Engineer: The target is a MerR family transcriptional regulator from Polaribacter, possibly just one domain of it.

Target sequence: MEYNIIASPLANSTYLQNIDYLEMHWSEKEVINFITKVSDIIIILKLSPETFKKWEKDKTIHKVEVLKQITLYYQIATKDVELLLFFNNLQDPNKLNEFLQ

Starting minibinder: DEEFREIAKEYVRAVLEAYREARREGDAELYREKLQELREEAAEEFGENQIQEILWLAQILVIANRYVRTVGDDYDDDDFADEIYDRYLRYIRR

Computed backbone of the complex, before any changes:
Amino acid sequence: MEYNIIASPLANSTYLQNIDYLEMHWSEKEVINFITKVSDIIIILKLSPETFKKWEKDKTIHKVEVLKQITLYYQIATKDVELLLFFNNLQDPNKLNEFLQ
Amino acid sequence: DEEFREIAKEYVRAVLEAYREARREGDAELYREKLQELREEAAEEFGENQIQEILWLAQILVIANRYVRTVGDDYDDDDFADEIYDRYLRYIRR
């Protein structure tokens, strides 16, 4: 079965916000690496969304480290994988709970 | 897809305009702020089933941001948008 990948508005906005962060504080090479790894992860999620570990605070949510500074959170539904958030791990960890509650 | 191409070119022209405004104001932070605003608009441009379009636009905007500093004040914005889109196509084709 192939899952349909959908993205919440927050996932779309944080994806682009993290690219801005990487351009400002890291390098274009890191931006390209991030984009490439996200694309590779989406390919995996379409076929095997259970591949990545569950989030300890809510086991209905999975997480995957895209870069060491950026983690993708997603949920699996019947036909869909919903991307929830690209979280920059260097920001306030309380924001993660606020976004995913 | 021709619809996506035209949307992407609108964003590229907006990057050039944002850069030129920031230069006229002598305010480099203004460019950063406007680029952030454009990314927020882009996130709302596409629906939840269009994650691939967000990924493509992200690459295009990275390329635009790289080259916006290389064109003169009178460079045509449509030409800039065409050039950036052509550079993006060469990137994905290798």

Analyst: All structures here are computed rather than measured, as is every verdict on whether a swap strengthens, weakens or maintains binding.

Engineer: The first trial makes F46M and E48Q in the binder. F46, on helix 2, grazes target N12. E48, in the following loop, rests against target I6 and forms a backbone-to-backbone hydrogen bond with A7. What happens?

Analyst: The pair is predicted to be harmful, so the starting sequence remains the working design. The variant cannot be placed reliably on the target, leaving no contacts to explain the result.

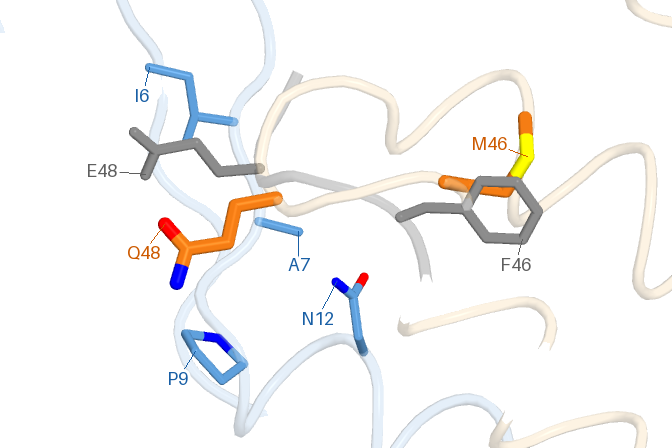
Binder swaps E48Q and F46M near target I6, A7, P9 and N12, with old side chains gray, new ones orange and target residues blue. Dashes in these pictures mark polar contacts in a single prediction; a bond that most other predictions lack is treated as absent in the text.

Engineer: What about I51V and I54L on helix 3? I51 lies against target I5, A7 and L83, and I54 against Y15 and L16.

Analyst: Together they are predicted to be helpful, and both enter the working design. V51 keeps target I5 and A7 and trades L83 for I6, while L54 adds N12. Binder N49 loses its hydrogen bond to target N4. The reshaped hydrophobic side chains may fit better, though neither can be credited alone.

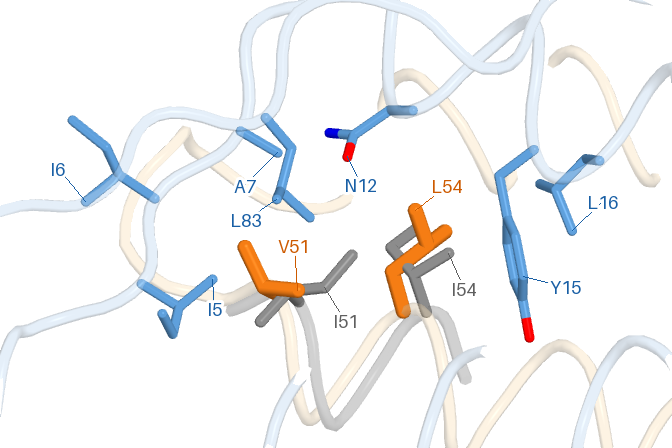
I51V and I54L beside target I5, I6, A7, N12, Y15, L16 and L83.

Engineer: Next comes Y67L, also on helix 3. The tyrosine has no lasting contact with the target.

Analyst: This swap is predicted to be advantageous and is carried forward. Leucine makes no lasting contact either, although binder E48 now leans on target I6. The benefit may be indirect, perhaps through how the binder's helices settle together.

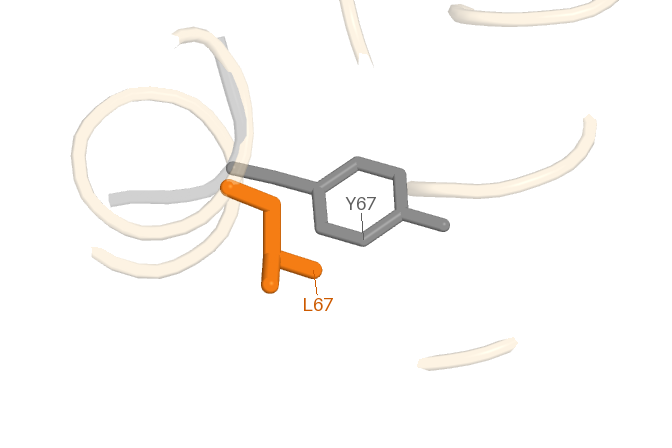
Y67L, with no target residue near enough to draw.

Engineer: And A58L? That helix 3 alanine sits against target Y15.

Analyst: It is predicted to be tolerated, with no clear gain, so A58 stays. Leucine reaches target L16 and I19 as well as Y15, but the binder repositions. It picks up polar links to target D20, S39 and the L16 backbone, while binder A43, V51 and L54 lose target S13, I6 and N12, respectively. The gains and losses plausibly cancel.

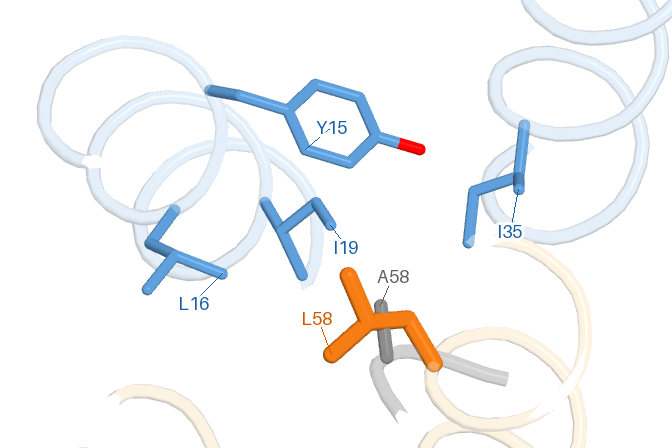
A58L among target Y15, L16, I19 and I35.

Engineer: Take R39N, A43Q, E48W and N49M together. On helix 2, R39 forms salt bridges with target D20 and E23, and A43 touches N12 and S13. In the loop, E48 contacts target I6 and the A7 backbone, and N49 skims N4 and I6.

Analyst: That set is predicted to be very damaging and is dropped. No dependable binding arrangement emerges. Removing the arginine's charge beside an acidic patch could contribute, as could the bulky tryptophan, but their effects cannot be separated.

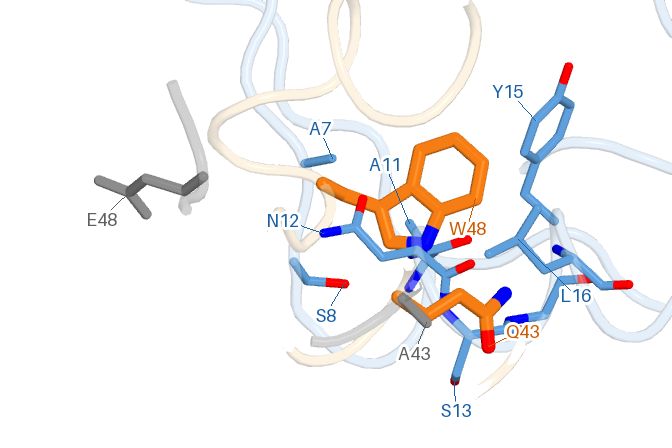
E48W and A43Q, overlaid on the earlier design's pose, near target A7, N12, S13, Y15 and L16.

Engineer: How do L35R and E48V fare? Binder L35, on helix 2, only brushes target E23, and E48 still meets I6 and the A7 backbone.

Analyst: They are predicted to be strongly harmful, and neither is kept. R35 gains a salt bridge with target E23, and V48 retains the backbone bond while leaning on A7 instead of I6. These contacts don't explain the setback, but they show that a new salt bridge is no guarantee of improvement.

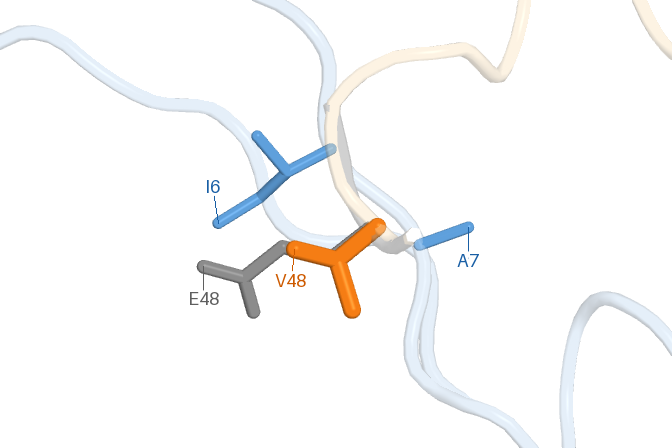
E48V next to target I6 and A7.

Engineer: Now consider A43E, L54F, R66E and Y91I. A43 touches target N12 and S13, and L54 covers N12, Y15 and L16. R66 on helix 3 lies against target E28, while Y91 on helix 4 has no consistent partner.

Analyst: The combination is predicted to be helpful, and all four join the working design. E43 contacts target N12 and L16, F54 keeps the leucine's partners, and I91 lightly meets I32 and T36. The binder's G47 backbone now hydrogen-bonds to target N12, while its L55 backbone and Q59 bond to Y15.

A snugger fit around these target residues may outweigh the apparent costs. Binder E66 sits near the like charges of target E23 and E28, R39 loses its bridge to D20, and E48 lets go of I6 and A7.

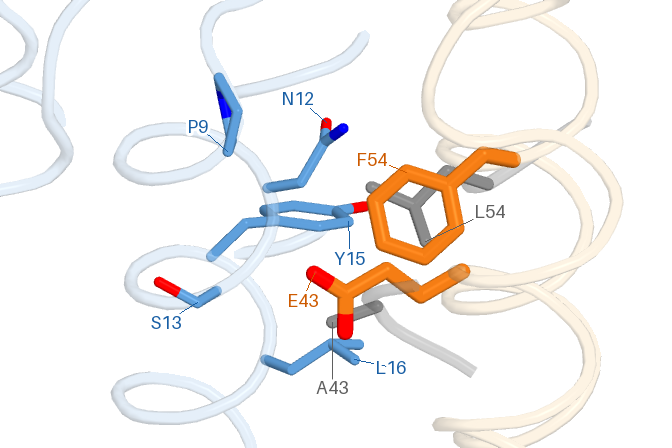
L54F and A43E facing target P9, N12, S13, Y15 and L16.

Engineer: The next trial combines R32E, E43D, Q59L and V62T. On helix 2, R32 pairs with target D20 and touches M24, and E43 meets N12 and L16. On helix 3, Q59 rests on target I35 and hydrogen-bonds to its backbone and to Y15, while V62 nestles among I19, V31 and I35.

Analyst: A very damaging effect is predicted, so the working design stands. E32 disengages, and D43 hydrogen-bonds to target N12 but loses L16. L59 touches I35 without the hydrogen bonds, and T62 retains only V31. Binder N65 also loses target E23, and I92 loses I35 and S39. Reversing a charge beside D20 and putting a hydroxyl in a hydrophobic patch are plausible costs that a few gains elsewhere fail to offset.

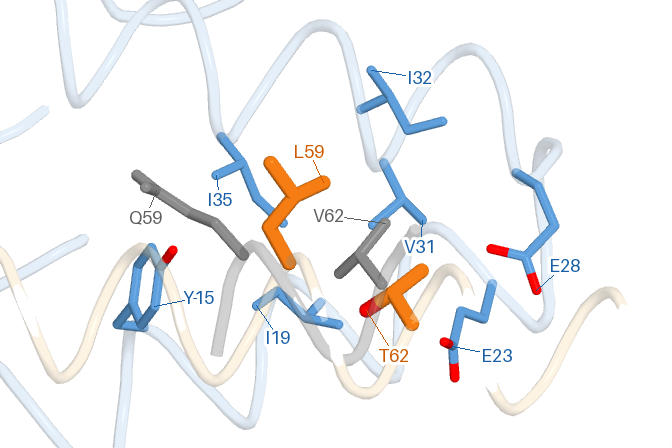
V62T and Q59L near target Y15, I19, V31 and I35.

Engineer: What of E43A, E48R, Q59L and I63A? E43 and Q59 have the same partners as before, E48 now just grazes target N12, and I63 on helix 3 touches target I35.

Analyst: This group is rejected, as it is predicted to be severely harmful. R48 engages target I6 and the A7 backbone and forms a salt bridge with E82. However, A43 scarcely reaches N12, L59 lacks the glutamine's hydrogen bonds, and A63 loses contact. The binder moves, taking V62 off target I19 and I35. The loop's gains probably cannot repay the weaker grip of helix 3.

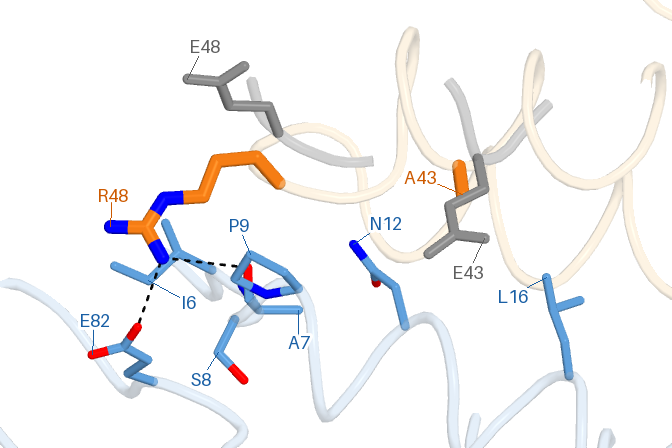
E48R and E43A with target I6, A7, N12, L16 and E82.

Engineer: Suppose we make E43D, E48A, I63M and I92A. E43 contacts target N12 and L16, E48 brushes N12, and I63 meets I35. I92, on helix 4, also touches target I35, and its backbone hydrogen-bonds to S39.

Analyst: These swaps are predicted to be highly damaging and are set aside. D43 again bonds to target N12 but gives up L16, and A48 stays marginal. M63 and A92 both disengage, and the hydrogen bonds from binder L55 and Q59 to target Y15 disappear. Uncovering target I35 may be part of the cost.

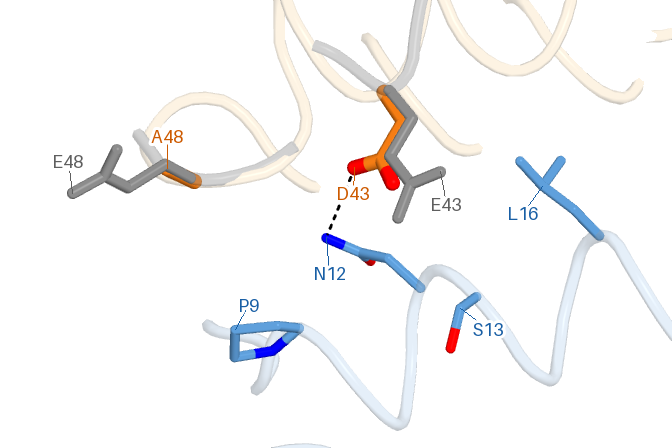
E43D and E48A near target P9, N12, S13 and L16.

Engineer: And R5K alone? That arginine on helix 1 has no regular contact with the target.

Analyst: It is predicted to be harmless but no improvement, so R5 remains. Lysine keeps the positive charge and likewise finds no partner, which probably explains the lack of change.

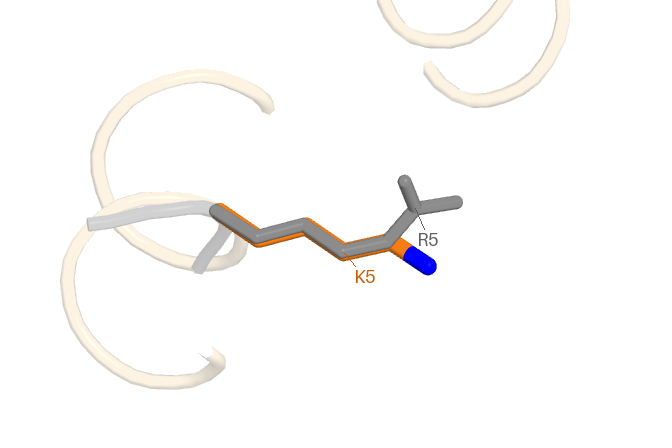
R5K, with no target residue close enough to show.

Engineer: How about L55I on helix 3? The leucine lies against target Y15 and I42, and its backbone hydrogen-bonds to Y15.

Analyst: Isoleucine is predicted to be tolerated, about level with the working design, which keeps L55. It preserves the contact and backbone bond with target Y15 but loses I42, and binder Q59 stops bonding to Y15. Neither lost interaction appears essential here.

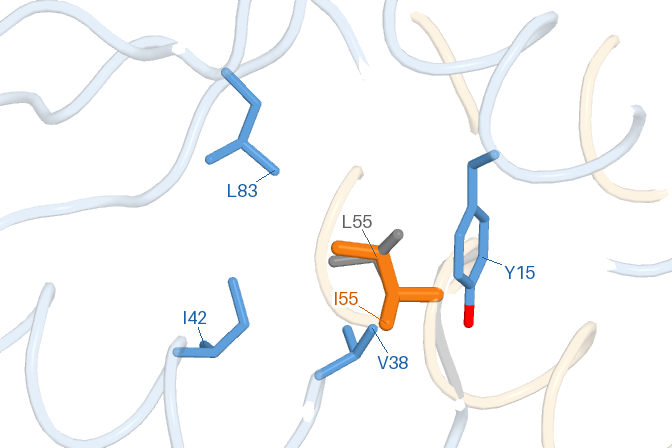
L55I beside target Y15, V38, I42 and L83.

Engineer: Another trial changes charges with R32K, R39E, E40K and Q52E. R32 meets target D20 and M24, while R39 touches L16 and pairs with E23. E40 on helix 2 skims target L16, and Q52 on helix 3 skims I5, I42 and K46.

Analyst: The net effect is predicted to be harmful, and none is adopted. E52 contacts target I5 and forms a salt bridge with K46, and binder R69 gains one with E28. But K32 and K40 find no partner, E39 holds L16 while putting negative charge near D20, and binder I92 loses its bond to S39. The target's acidic patch seems better served by the arginines.

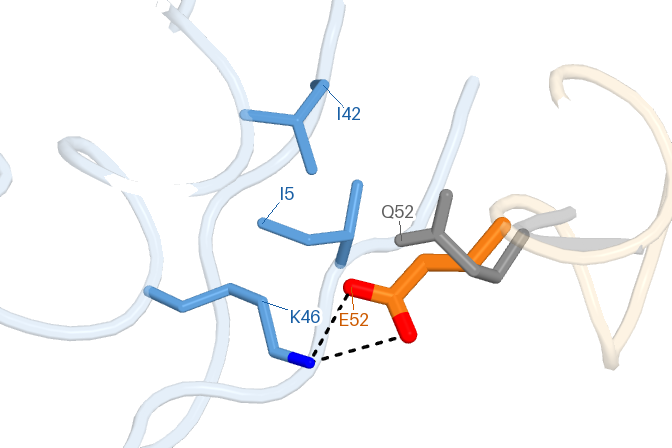
Q52E next to target I5, I42 and K46.

Engineer: What do L55M and V62L do? L55 contacts target Y15 and I42, and V62 sits among I19, V31 and I35.

Analyst: Although both stay hydrophobic, the pair is predicted to be very harmful and is discarded. No trustworthy complex is modelled. The larger leucine might crowd the site at 62, but methionine could equally be responsible.

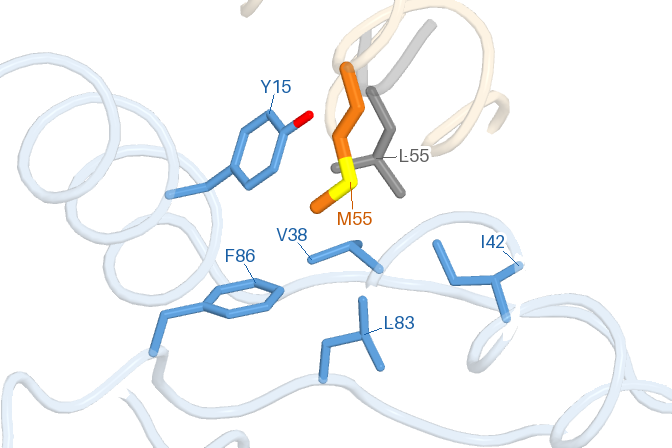
L55M near target Y15, V38, I42, L83 and F86.

Engineer: Then there are I63T and R94W. I63 rests on target I35, and R94, at the binder's tail, forms a salt bridge with D40.

Analyst: They are predicted to be severely damaging, so the working design is unchanged. The binder's placement becomes uncertain. Making a hydrophobic contact more polar and removing a charge pair could each contribute.

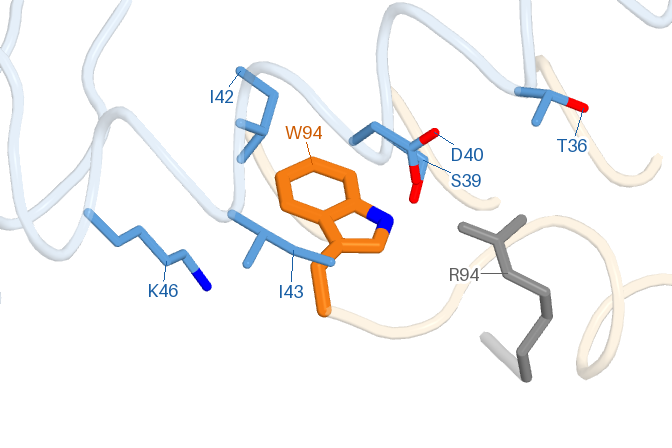
R94W, overlaid on the earlier design's pose, near target T36, S39, D40 and I43.

Engineer: And E40P? This helix 2 glutamate only brushes target L16.

Analyst: Proline is predicted to be strongly damaging and is not kept. No credible bound position is found. Proline lacks the backbone NH that a helix uses for hydrogen bonding, so it probably distorts helix 2.

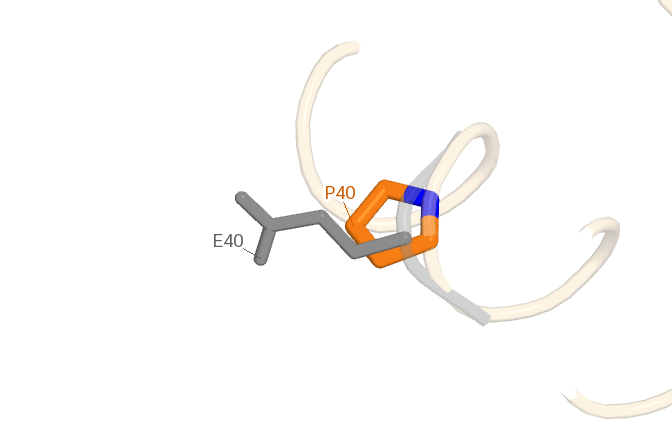
E40P, with no target residue within drawing range.

Engineer: Which design comes out best overall?

Analyst: The working design carrying A43E, I51V, I54F, R66E, Y67L and Y91I. It is predicted to be far better than the start, with a confidently modelled interface.

Final sequence: DEEFREIAKEYVRAVLEAYREARREGDAELYREKLQELREEAEEEFGENQVQEFLWLAQILVIANELVRTVGDDYDDDDFADEIYDRYLRIIRR

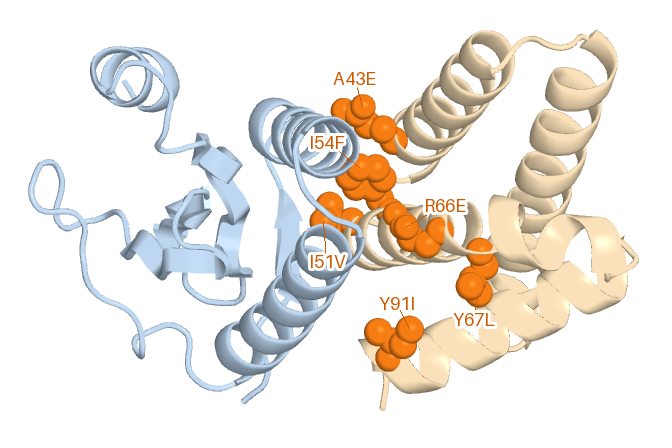
The whole final complex, with the target pale blue, the binder pale orange and side chains that differ from the start as orange spheres.

Engineer: So what does this target want from a binder?

Analyst: The predictions favor a closely fitted, largely hydrophobic helix 3. Binder V51 meets target I6 and A7, while F54, L55 and A58 gather around Y15. V62 covers target I19, V31 and I35, with I63 and I92 also meeting I35. Leucine or isoleucine serves at 55, extra bulk at 58 brings no clear gain, and leucine is preferred to tyrosine at 67, away from the interface.

Around that core, they favor arginines at 32, 39 and 94 facing target D20, E23 and D40, glutamate at 43 reaching N12 and L16, and glutamine at 59 hydrogen-bonding to the I35 backbone. Most of these preferences come from grouped swaps, so they remain tentative.

The clearest thing to avoid is proline at 40 in helix 2. The predictions also disfavor combinations that put negative charge at 32 or 39, replace V62, or strip the isoleucines from around target I35, and an added salt bridge should not be expected to make up for a disturbed fit.